Researcher: The target is a bacterial polyketide cyclase: MKGGCMAHPGSNSFKHLVEKWAEAYNSHNADAIAELYHDDAVNTQIPYPSPVQGREGIRAVYKKTFQAFPDIRLEVEKLLENGDGAAIEWVFKGTMSGDFAGHPPTGRGFNMRGCEVFQFREGKIISQHGYWDKQTMFSQLGI

The starting antibody Fv is: VH: QVQLQESGPGLVAPSQSLSITCTVSGFSLTDSGVNWVRQPPGKGLEWLGMIRSDGETYYNSALKSRLSISKDNSKSQVFLKMNSLHTDDTARYYCARNSGGIMGYWGQGTTVTVSS VL: DIVLTQSPASLSASVGETVTITCRASGNIDLQLAWYQQKQGKSPQLLVYYADSLKDGVPSRFSGSGSGTQYSLKINSLQPDDFGSYYCQHINFVPTFGGGTKLEIK

Computed backbone of the complex, before any changes:
């Protein structure tokens, strides 16, 4: 028995899925990341007024994100699993080289922290919430 | 290959009920929802309702009292029922795959005529 | 519910022309708009979603634009196969459709 070590039986079902998501994100492959979602999944980014619904809508938002920030990277710093999901703390970095949020590119970068909460069903994302500070990001980008 | 196909009664008398079946293939009803949309002759599109992958249903508020949508995941079938038919319910009825309110794939539709 | 008003209700154009169809929402829909094409006797087909994203396989001569309450579908260099009806749709759990625009050959 490993003293003081806790194993999470079945944890590869959620931790592995988050890792696949982060890898697809960092490859900037909107098609690959969209395939990790159910067709009727909902991605709610709290700073924005409306959630993005469905795989096709989610794919489109990722395409736009990667066009605006071609160098964007996400690093997962903490991962907690429970019930039917996972929560992560992340660091996002990127440079605004394309249009974003109705603004032309500023060429400025951002580096910020936030939290993502995922719920899974049958090995795919069904619900996602992003919690981050819009003012921090927009101030860094000069928008 | 994503496909949807509607099957309905063709001709129905006023005051009776309409039942249409949408049979889907190329995707799972546990992954995607399905919309119902109708189009009266020479008119535009009217959304009727939707059933999500988890079975939650949404309806056009003007028609809600007469509509019921259900499904059988194992048979890949979605069912539309409309009660108390009027001649105004004459239309082509479509089912379409739902992806967050976006309808990327449609059936060919089935015409229902409500007439004595 | 959001009401969508399309303009024009119908228009005539020649092959090779460029046309623009508009869709006005009764309130801000924040890019939650799709465009559909329906050829005579056929089912509607998705062209554009989220205001400006083309569905795979849709020719690049189609483009969507807009924000807030005002949206447009532009068709460059009309082809014979482009004639038919066009509908905008509010993307929502309870969606609504515009009244349609019929595009006819001149």
């Amino acid at each position: 028995m490993k003293g003081g070590c806790m194993a999470h039986p079945g944890s590869n079902s959620f931790k592995h899925l988050v890792e696949k998501w982060a890898e697809a994100y960092n490859s900037h492959n909107a098609d690959a990341i969209a395939e990790l979602y159910h067709d009727d999944a909902v991605n709610t980014q709290i700073p924005y007024p409306s959630p993005v619904q469905g795989r096709e809508g989610i794919r489109a938002v990722y395409k736009k994100t990667f066009q605006a920030f071609p160098d964007i990277r996400l690093e997962v710093e903490k991962l907690l699993e429970n019930g039917d999901g996972a929560a992560i703390e992340w660091v996002f970095k990127g440079t605004m080289s394309g249009d974003f949020a109705g603004h032309p590119p500023t060429g400025r970068g951002f580096n910020m922290r936030g939290c993502e909460v995922f719920q899974f069903r049958e090995g795919k994302i069904i619900s996602q919430h992003g919690y981050w500070d819009k003012q921090t990001m927009f101030s860094q980008l000069g928008i | 290959q994503v496909q949807l196909q509607e099957s309905g009664p063709g001709l129905v008398a006023p005051s009776q009920s309409l039942s249409i079946t949408c049979t889907v293939s190329g995707f799972s009803l546990t992954d995607s929802g399905v919309n119902w949309v109708r189009q009266p002759p020479g008119k535009g599109l009217e959304w009727l309702g939707m059933i999500r992958s988890d079975g939650e249903t949404y309806y056009n508020s003007a028609l809600k009292s007469r509509l019921s949508i259900s499904k059988d995941n194992s048979k890949s079938q979605v069912f539309l029922k409309m009660n108390s038919l009027h001649t105004d319910d004459t239309a082509r009825y479509y089912c379409a795959r739902n992806s967050g309110g976006i309808m990327g794939y449609w059936g060919q539709g089935t015409t229902v005529t409500v007439s004595s | 519910d959001i009401v969508l008003t399309q303009s024009p209700a119908s228009l005539s154009a020649s092959v090779g022309e460029t046309v623009t169809i508009t869709c006005r929402a009764s309130g801000n829909i924040d890019l939650q708009l799709a465009w559909y094409q329906q050829k005579q006797g056929k089912s509607p087909q998705l062209l554009v979603y989220y205001a400006d994203s083309l569905k795979d396989g849709v020719p690049s001569r189609f483009s969507g634009s807009g924000s807030g309450t005002q949206y447009s579908l532009k068709i460059n260099s009309l082809q014979p196969d482009d004639f038919g009806s066009y509908y905008c749709q509010h993307i929502n759990f309870v969606p609504t459709f515009g009244g349609g625009t019929k595009l006819e050959i001149k």

Modeller: All the structures and binding outcomes here are computed, and none comes from an assay.

Researcher: Take each chain as numbered sequentially, with H: and L: marking the binder's heavy and light chains, and target residues unprefixed. Does G to N at position H:33 weaken or strengthen binding?

Modeller: It weakens predicted binding sharply, so the start remains the parent, the design we build on. H:G33 only grazes D40, and the mutant cannot be placed reliably. There may be too little room for a side chain.

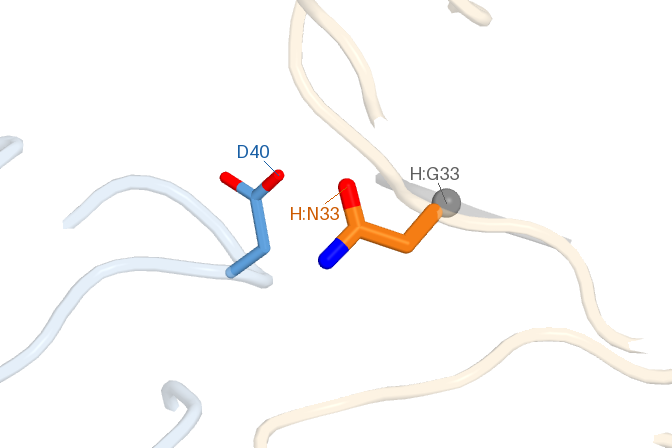
G to N at position H:33 is overlaid on the parent's pose near D40, with the old residue gray, the new orange and the target blue. The close-ups each come from a single predicted structure, whose polar contacts are dashed; the text follows the consensus of the predictions, so the two can differ.

Researcher: Tell me whether S to E at position H:99 affects binding.

Modeller: It doesn't appear to in the predictions, and the parent stays. H:S99, in CDR-H3, hydrogen-bonds to the D39 side chain and the backbones of D39, R55 and E56. Glutamate loses those bonds, though a new one from L:Q32 to the P51 backbone may partly compensate.

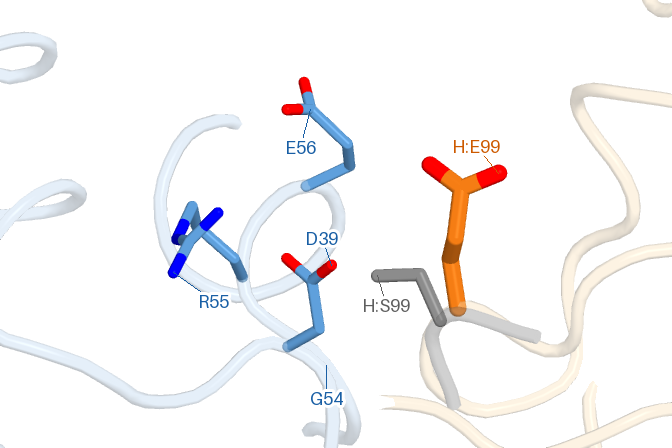
S to E at position H:99 is shown with D39, G54, R55 and E56.

Researcher: Is S to N at position H:99 bad news for binding?

Modeller: No, it is predicted to be neither good nor bad, so serine stays. Asparagine also gives up the hydrogen bonds, while L:Q32 reaches P51 and L:Y50 rests against A60 and V61. Again, the light chain may make up the difference.

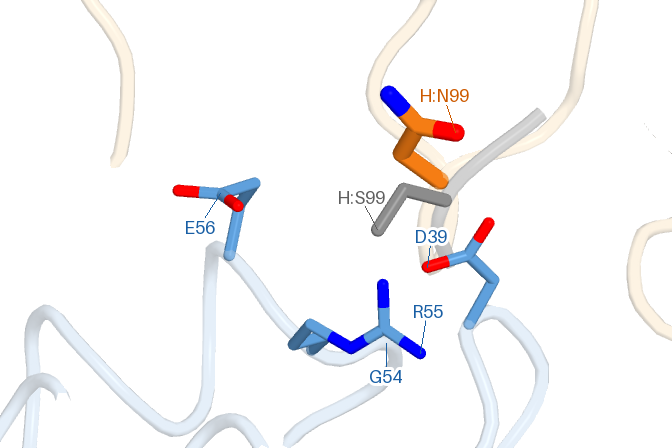
S to N at position H:99 is shown with D39, G54, R55 and E56.

Researcher: Is Q to R at position L:32 likely to be harmful?

Modeller: No, it is predicted to be beneficial, and this becomes the parent. The CDR-L1 glutamine has no stable contact, whereas arginine lies against S50 and hydrogen-bonds to the backbones of S50 and P51. Its reach and multiple donors probably suit that loop's carbonyls.

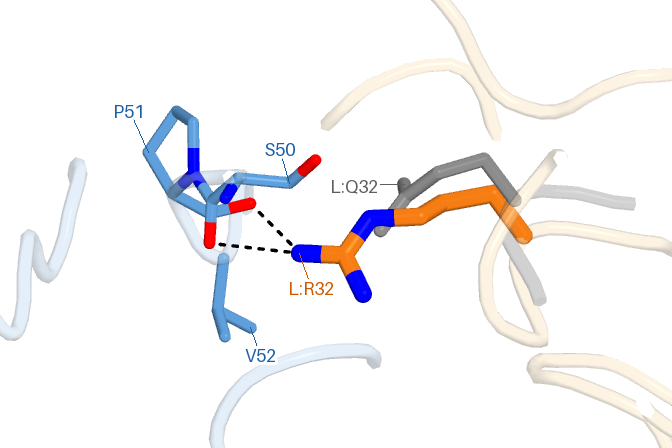
Q to R at position L:32 is shown with S50, P51 and V52.

Researcher: Do G to A at position H:100 and D to E at position L:30 together weaken or strengthen binding?

Modeller: They weaken modelled binding greatly and are dropped. In the parent, H:G100 skims D39, Q53 and G54, and L:D30 skims S50. The mutant has no dependable pose. Crowding at the glycine site is plausible, but neither mutation is isolated.

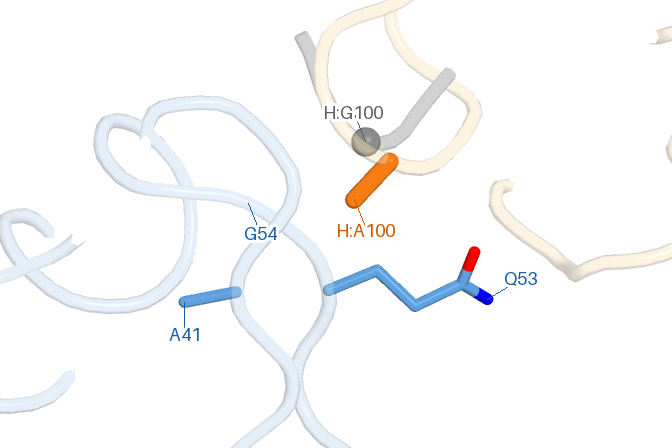
G to A at position H:100 is shown with A41, Q53 and G54.

Researcher: Tell me whether T to R at position H:30, with S to D at position L:53, affects binding.

Modeller: The predictions suggest not, so neither is kept. H:R30 retains the backbone hydrogen bond to R121 and adds a salt bridge to E122. L:D53 sits against A60, which serine only brushes, and pairs with K64. These contacts don't explain the lack of gain, though exposed salt bridges often barely repay the cost of shedding water.

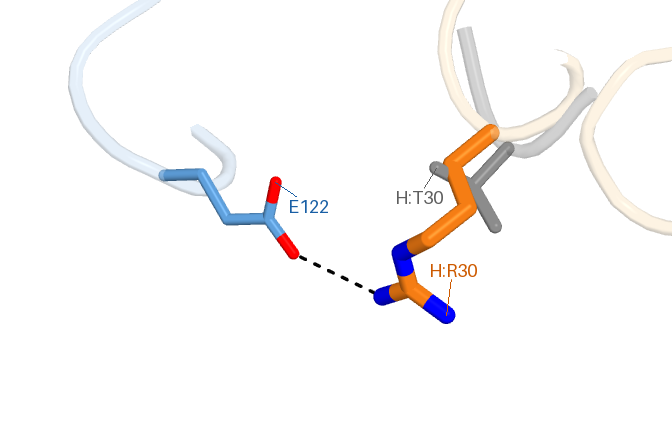
T to R at position H:30 is shown with E122.

Researcher: Are D to I at position H:31 and F to K at position L:93 bad news?

Modeller: Yes, bad news for predicted binding, and the parent stands. H:D31 hydrogen-bonds to H38 and the D40 backbone and forms a salt bridge with R55, while isoleucine merely leans on H38. Lysine loses the packing of L:F93 against Q53. Either loss could matter.

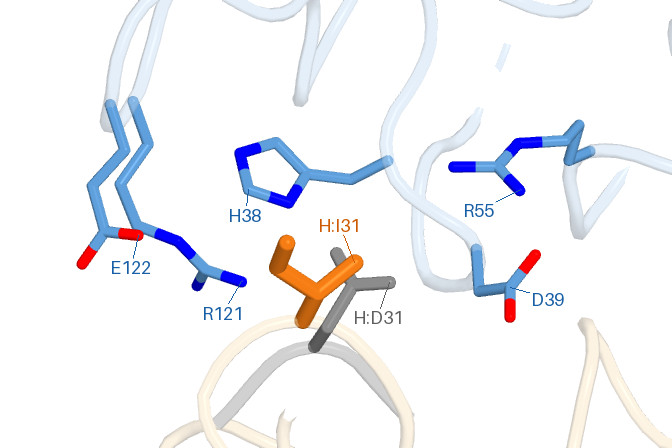
D to I at position H:31 is shown with H38, D39, R55, R121 and E122.

Researcher: Is R to S at position L:32, with S to E at position L:53, likely to be harmful?

Modeller: Yes, it is expected to be harmful, so both are discarded. L:E53 gains salt bridges to K63 and K64 on the target's helix, but L:S32 lets go of S50 and P51. Losing the loop probably outweighs the new charge pairs.

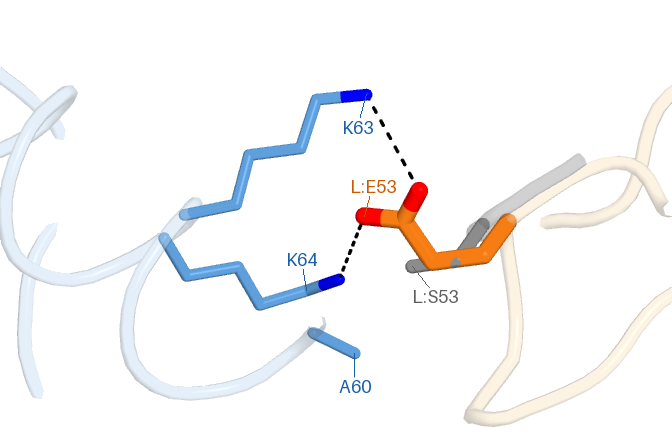
S to E at position L:53 is shown with A60, K63 and K64.

Researcher: Do S to R at position H:53 and L to V at position L:31 weaken or strengthen binding?

Modeller: They weaken computed binding, leaving the parent unchanged. In CDR-H2, arginine trades serine's hydrogen bonds to D40 for contacts with H38 and E122, and comes close to the positive R121. H:D31 loses its bonds to H38 and R55, and valine loses leucine's faint touch on K64. Losing D40 and approaching a like charge may both cost, but this round cannot apportion blame.

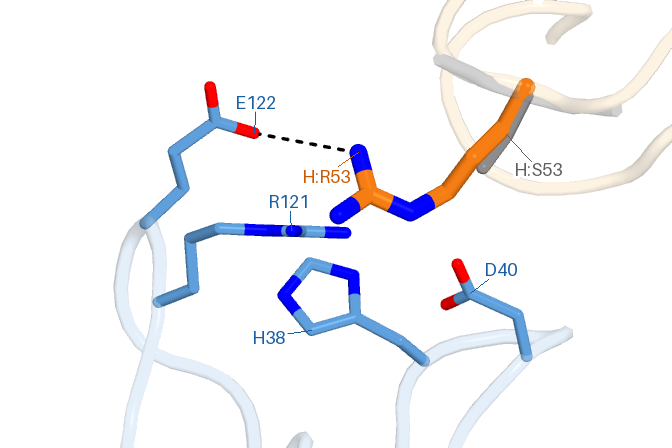
S to R at position H:53 is shown with H38, D40, R121 and E122, with the parent overlaid on the new pose.

Researcher: Tell me whether I to N at position H:102 affects binding.

Modeller: It doesn't appear to, as modelled, and isoleucine stays. Its packing against E56 fades with asparagine, while L:F93 picks up V42. That packing seems either minor or replaceable.

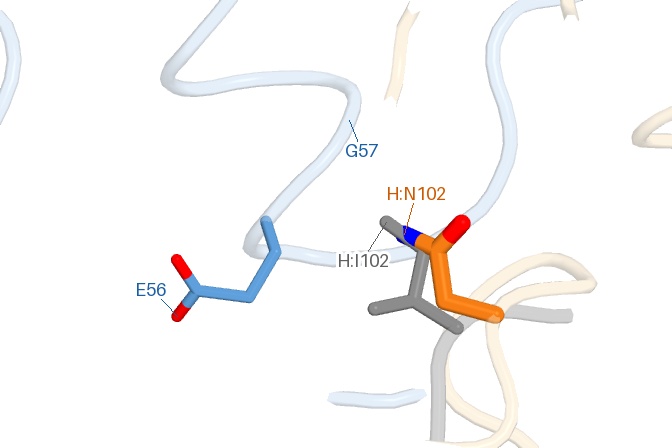
I to N at position H:102 is shown with E56 and G57.

Researcher: Are R to N at position L:32 and F to K at position L:93 bad news?

Modeller: Yes, very bad news in the predictions, and neither is retained. L:N32 just brushes S50, without arginine's bonds to the loop backbone. L:K93 again loses the packing against Q53, and L:Y50 comes off G57. Loosening these neighbouring contacts together may explain the large drop.

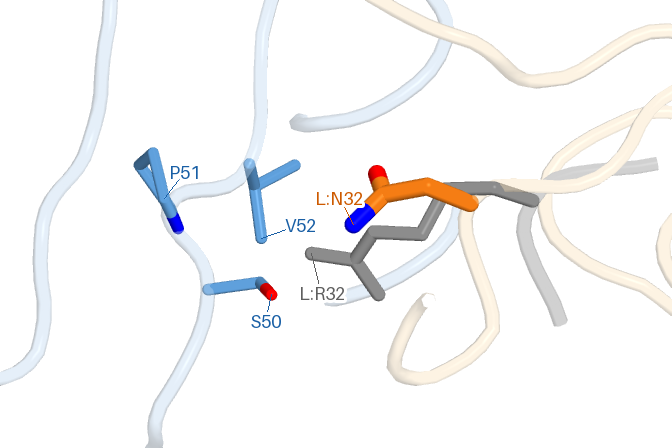
R to N at position L:32 is shown with S50, P51 and V52.

Researcher: Are S to Y at position H:32 and S to I at position L:53 likely to be harmful?

Modeller: No, they are predicted to be highly beneficial, and both enter the parent. In CDR-H1, tyrosine gives up serine's hydrogen bond to D39, but lies against D39 and R55 and hydrogen-bonds to R55. In CDR-L2, isoleucine turns a glancing contact with A60 into packing against A60 and K64. The larger side chains probably bury more surface, outweighing the bonds H:D31 loses to H38 and R55. Neither earns the credit alone.

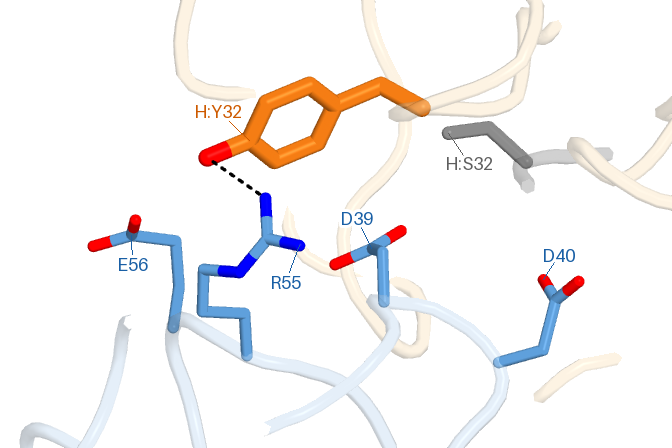
S to Y at position H:32 is shown with D39, D40, R55 and E56.

Researcher: Do S to T at position H:53 and I to E at position L:53 weaken or strengthen binding?

Modeller: Neither; predicted binding is steady, and the parent stays. Threonine keeps a hydrogen bond to D40 and adds packing. Glutamate exchanges isoleucine's packing for salt bridges to K63 and K64. Both may be fair swaps, or their effects may cancel.

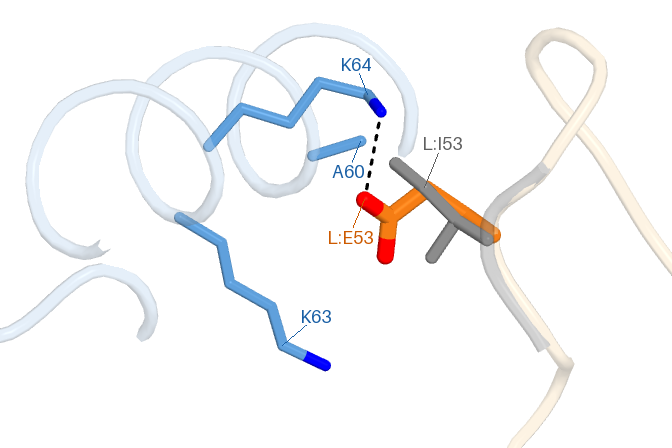
I to E at position L:53 is shown with A60, K63 and K64.

Researcher: Tell me whether D to G at position H:54 affects binding.

Modeller: It isn't predicted to, so aspartate remains. Glycine keeps the backbone hydrogen bond to D40 and removes a negative charge near it, while H:R52 gains a bond to the D40 backbone. The repulsion may have been mild to begin with.

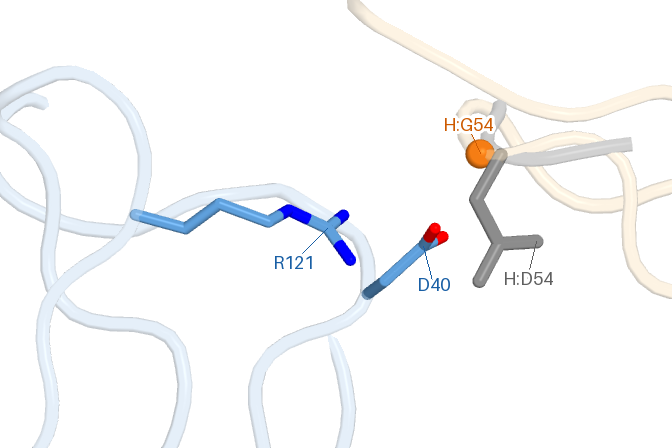
D to G at position H:54 is shown with D40 and R121.

Researcher: Are L to E at position L:31 and F to L at position L:93 bad news?

Modeller: No, they are good news for predicted binding, and both are kept. L:L31 hardly reaches K64, whereas glutamate forms a salt bridge with it. Position L:93 only grazes Q53, before and after. The charge pair is a plausible cause, though the mutations are not tested separately.

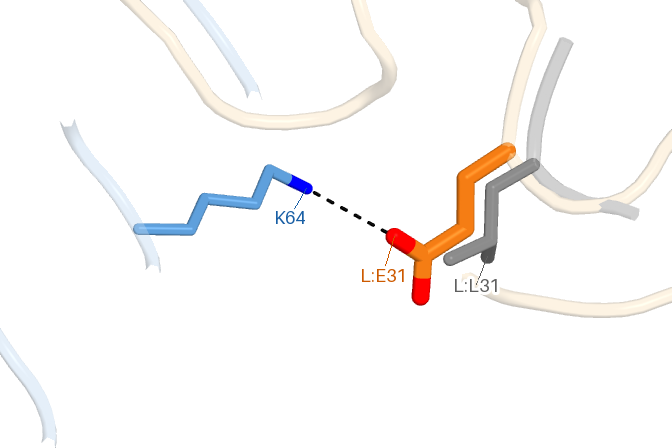
L to E at position L:31 is shown with K64.

Researcher: Which design is best overall?

Modeller: That last one, predicted to bind far better than the start, with a confidently modelled interface. It carries H:Y32, L:E31, L:R32, L:I53 and L:L93: VH: QVQLQESGPGLVAPSQSLSITCTVSGFSLTDYGVNWVRQPPGKGLEWLGMIRSDGETYYNSALKSRLSISKDNSKSQVFLKMNSLHTDDTARYYCARNSGGIMGYWGQGTTVTVSS VL: DIVLTQSPASLSASVGETVTITCRASGNIDERLAWYQQKQGKSPQLLVYYADILKDGVPSRFSGSGSGTQYSLKINSLQPDDFGSYYCQHINLVPTFGGGTKLEIK

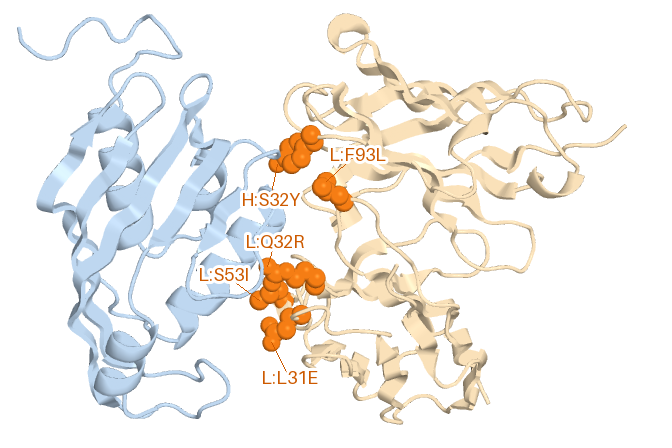
The final complex shows the target in pale blue, the binder in pale orange and the mutated side chains as orange spheres.

Researcher: What does this target want from a binder?

Modeller: The predictions favor a long hydrogen-bond donor at L:32 for the S50 and P51 backbone. Arginine there is the only gain traced to a single mutation.

Around D39, D40 and R55, they favor an aromatic at H:32, a small hydroxyl side chain at H:53 and the positive H:R52. Along the helix from G57 to K64, they favor packing from L:Y49 and L:Y50, with acids at L:31 and L:52 facing K64. Isoleucine or glutamate appears workable at L:53, and H:99, H:102 and H:54 tolerate the substitutions tried.

They argue against asparagine in place of H:G33 and, less certainly because the mutations come in pairs, against enlarging H:G100, shortening L:R32, or placing arginine at H:53 or lysine at L:93. Extra salt bridges do not reliably improve predicted binding, especially when existing contacts are given up.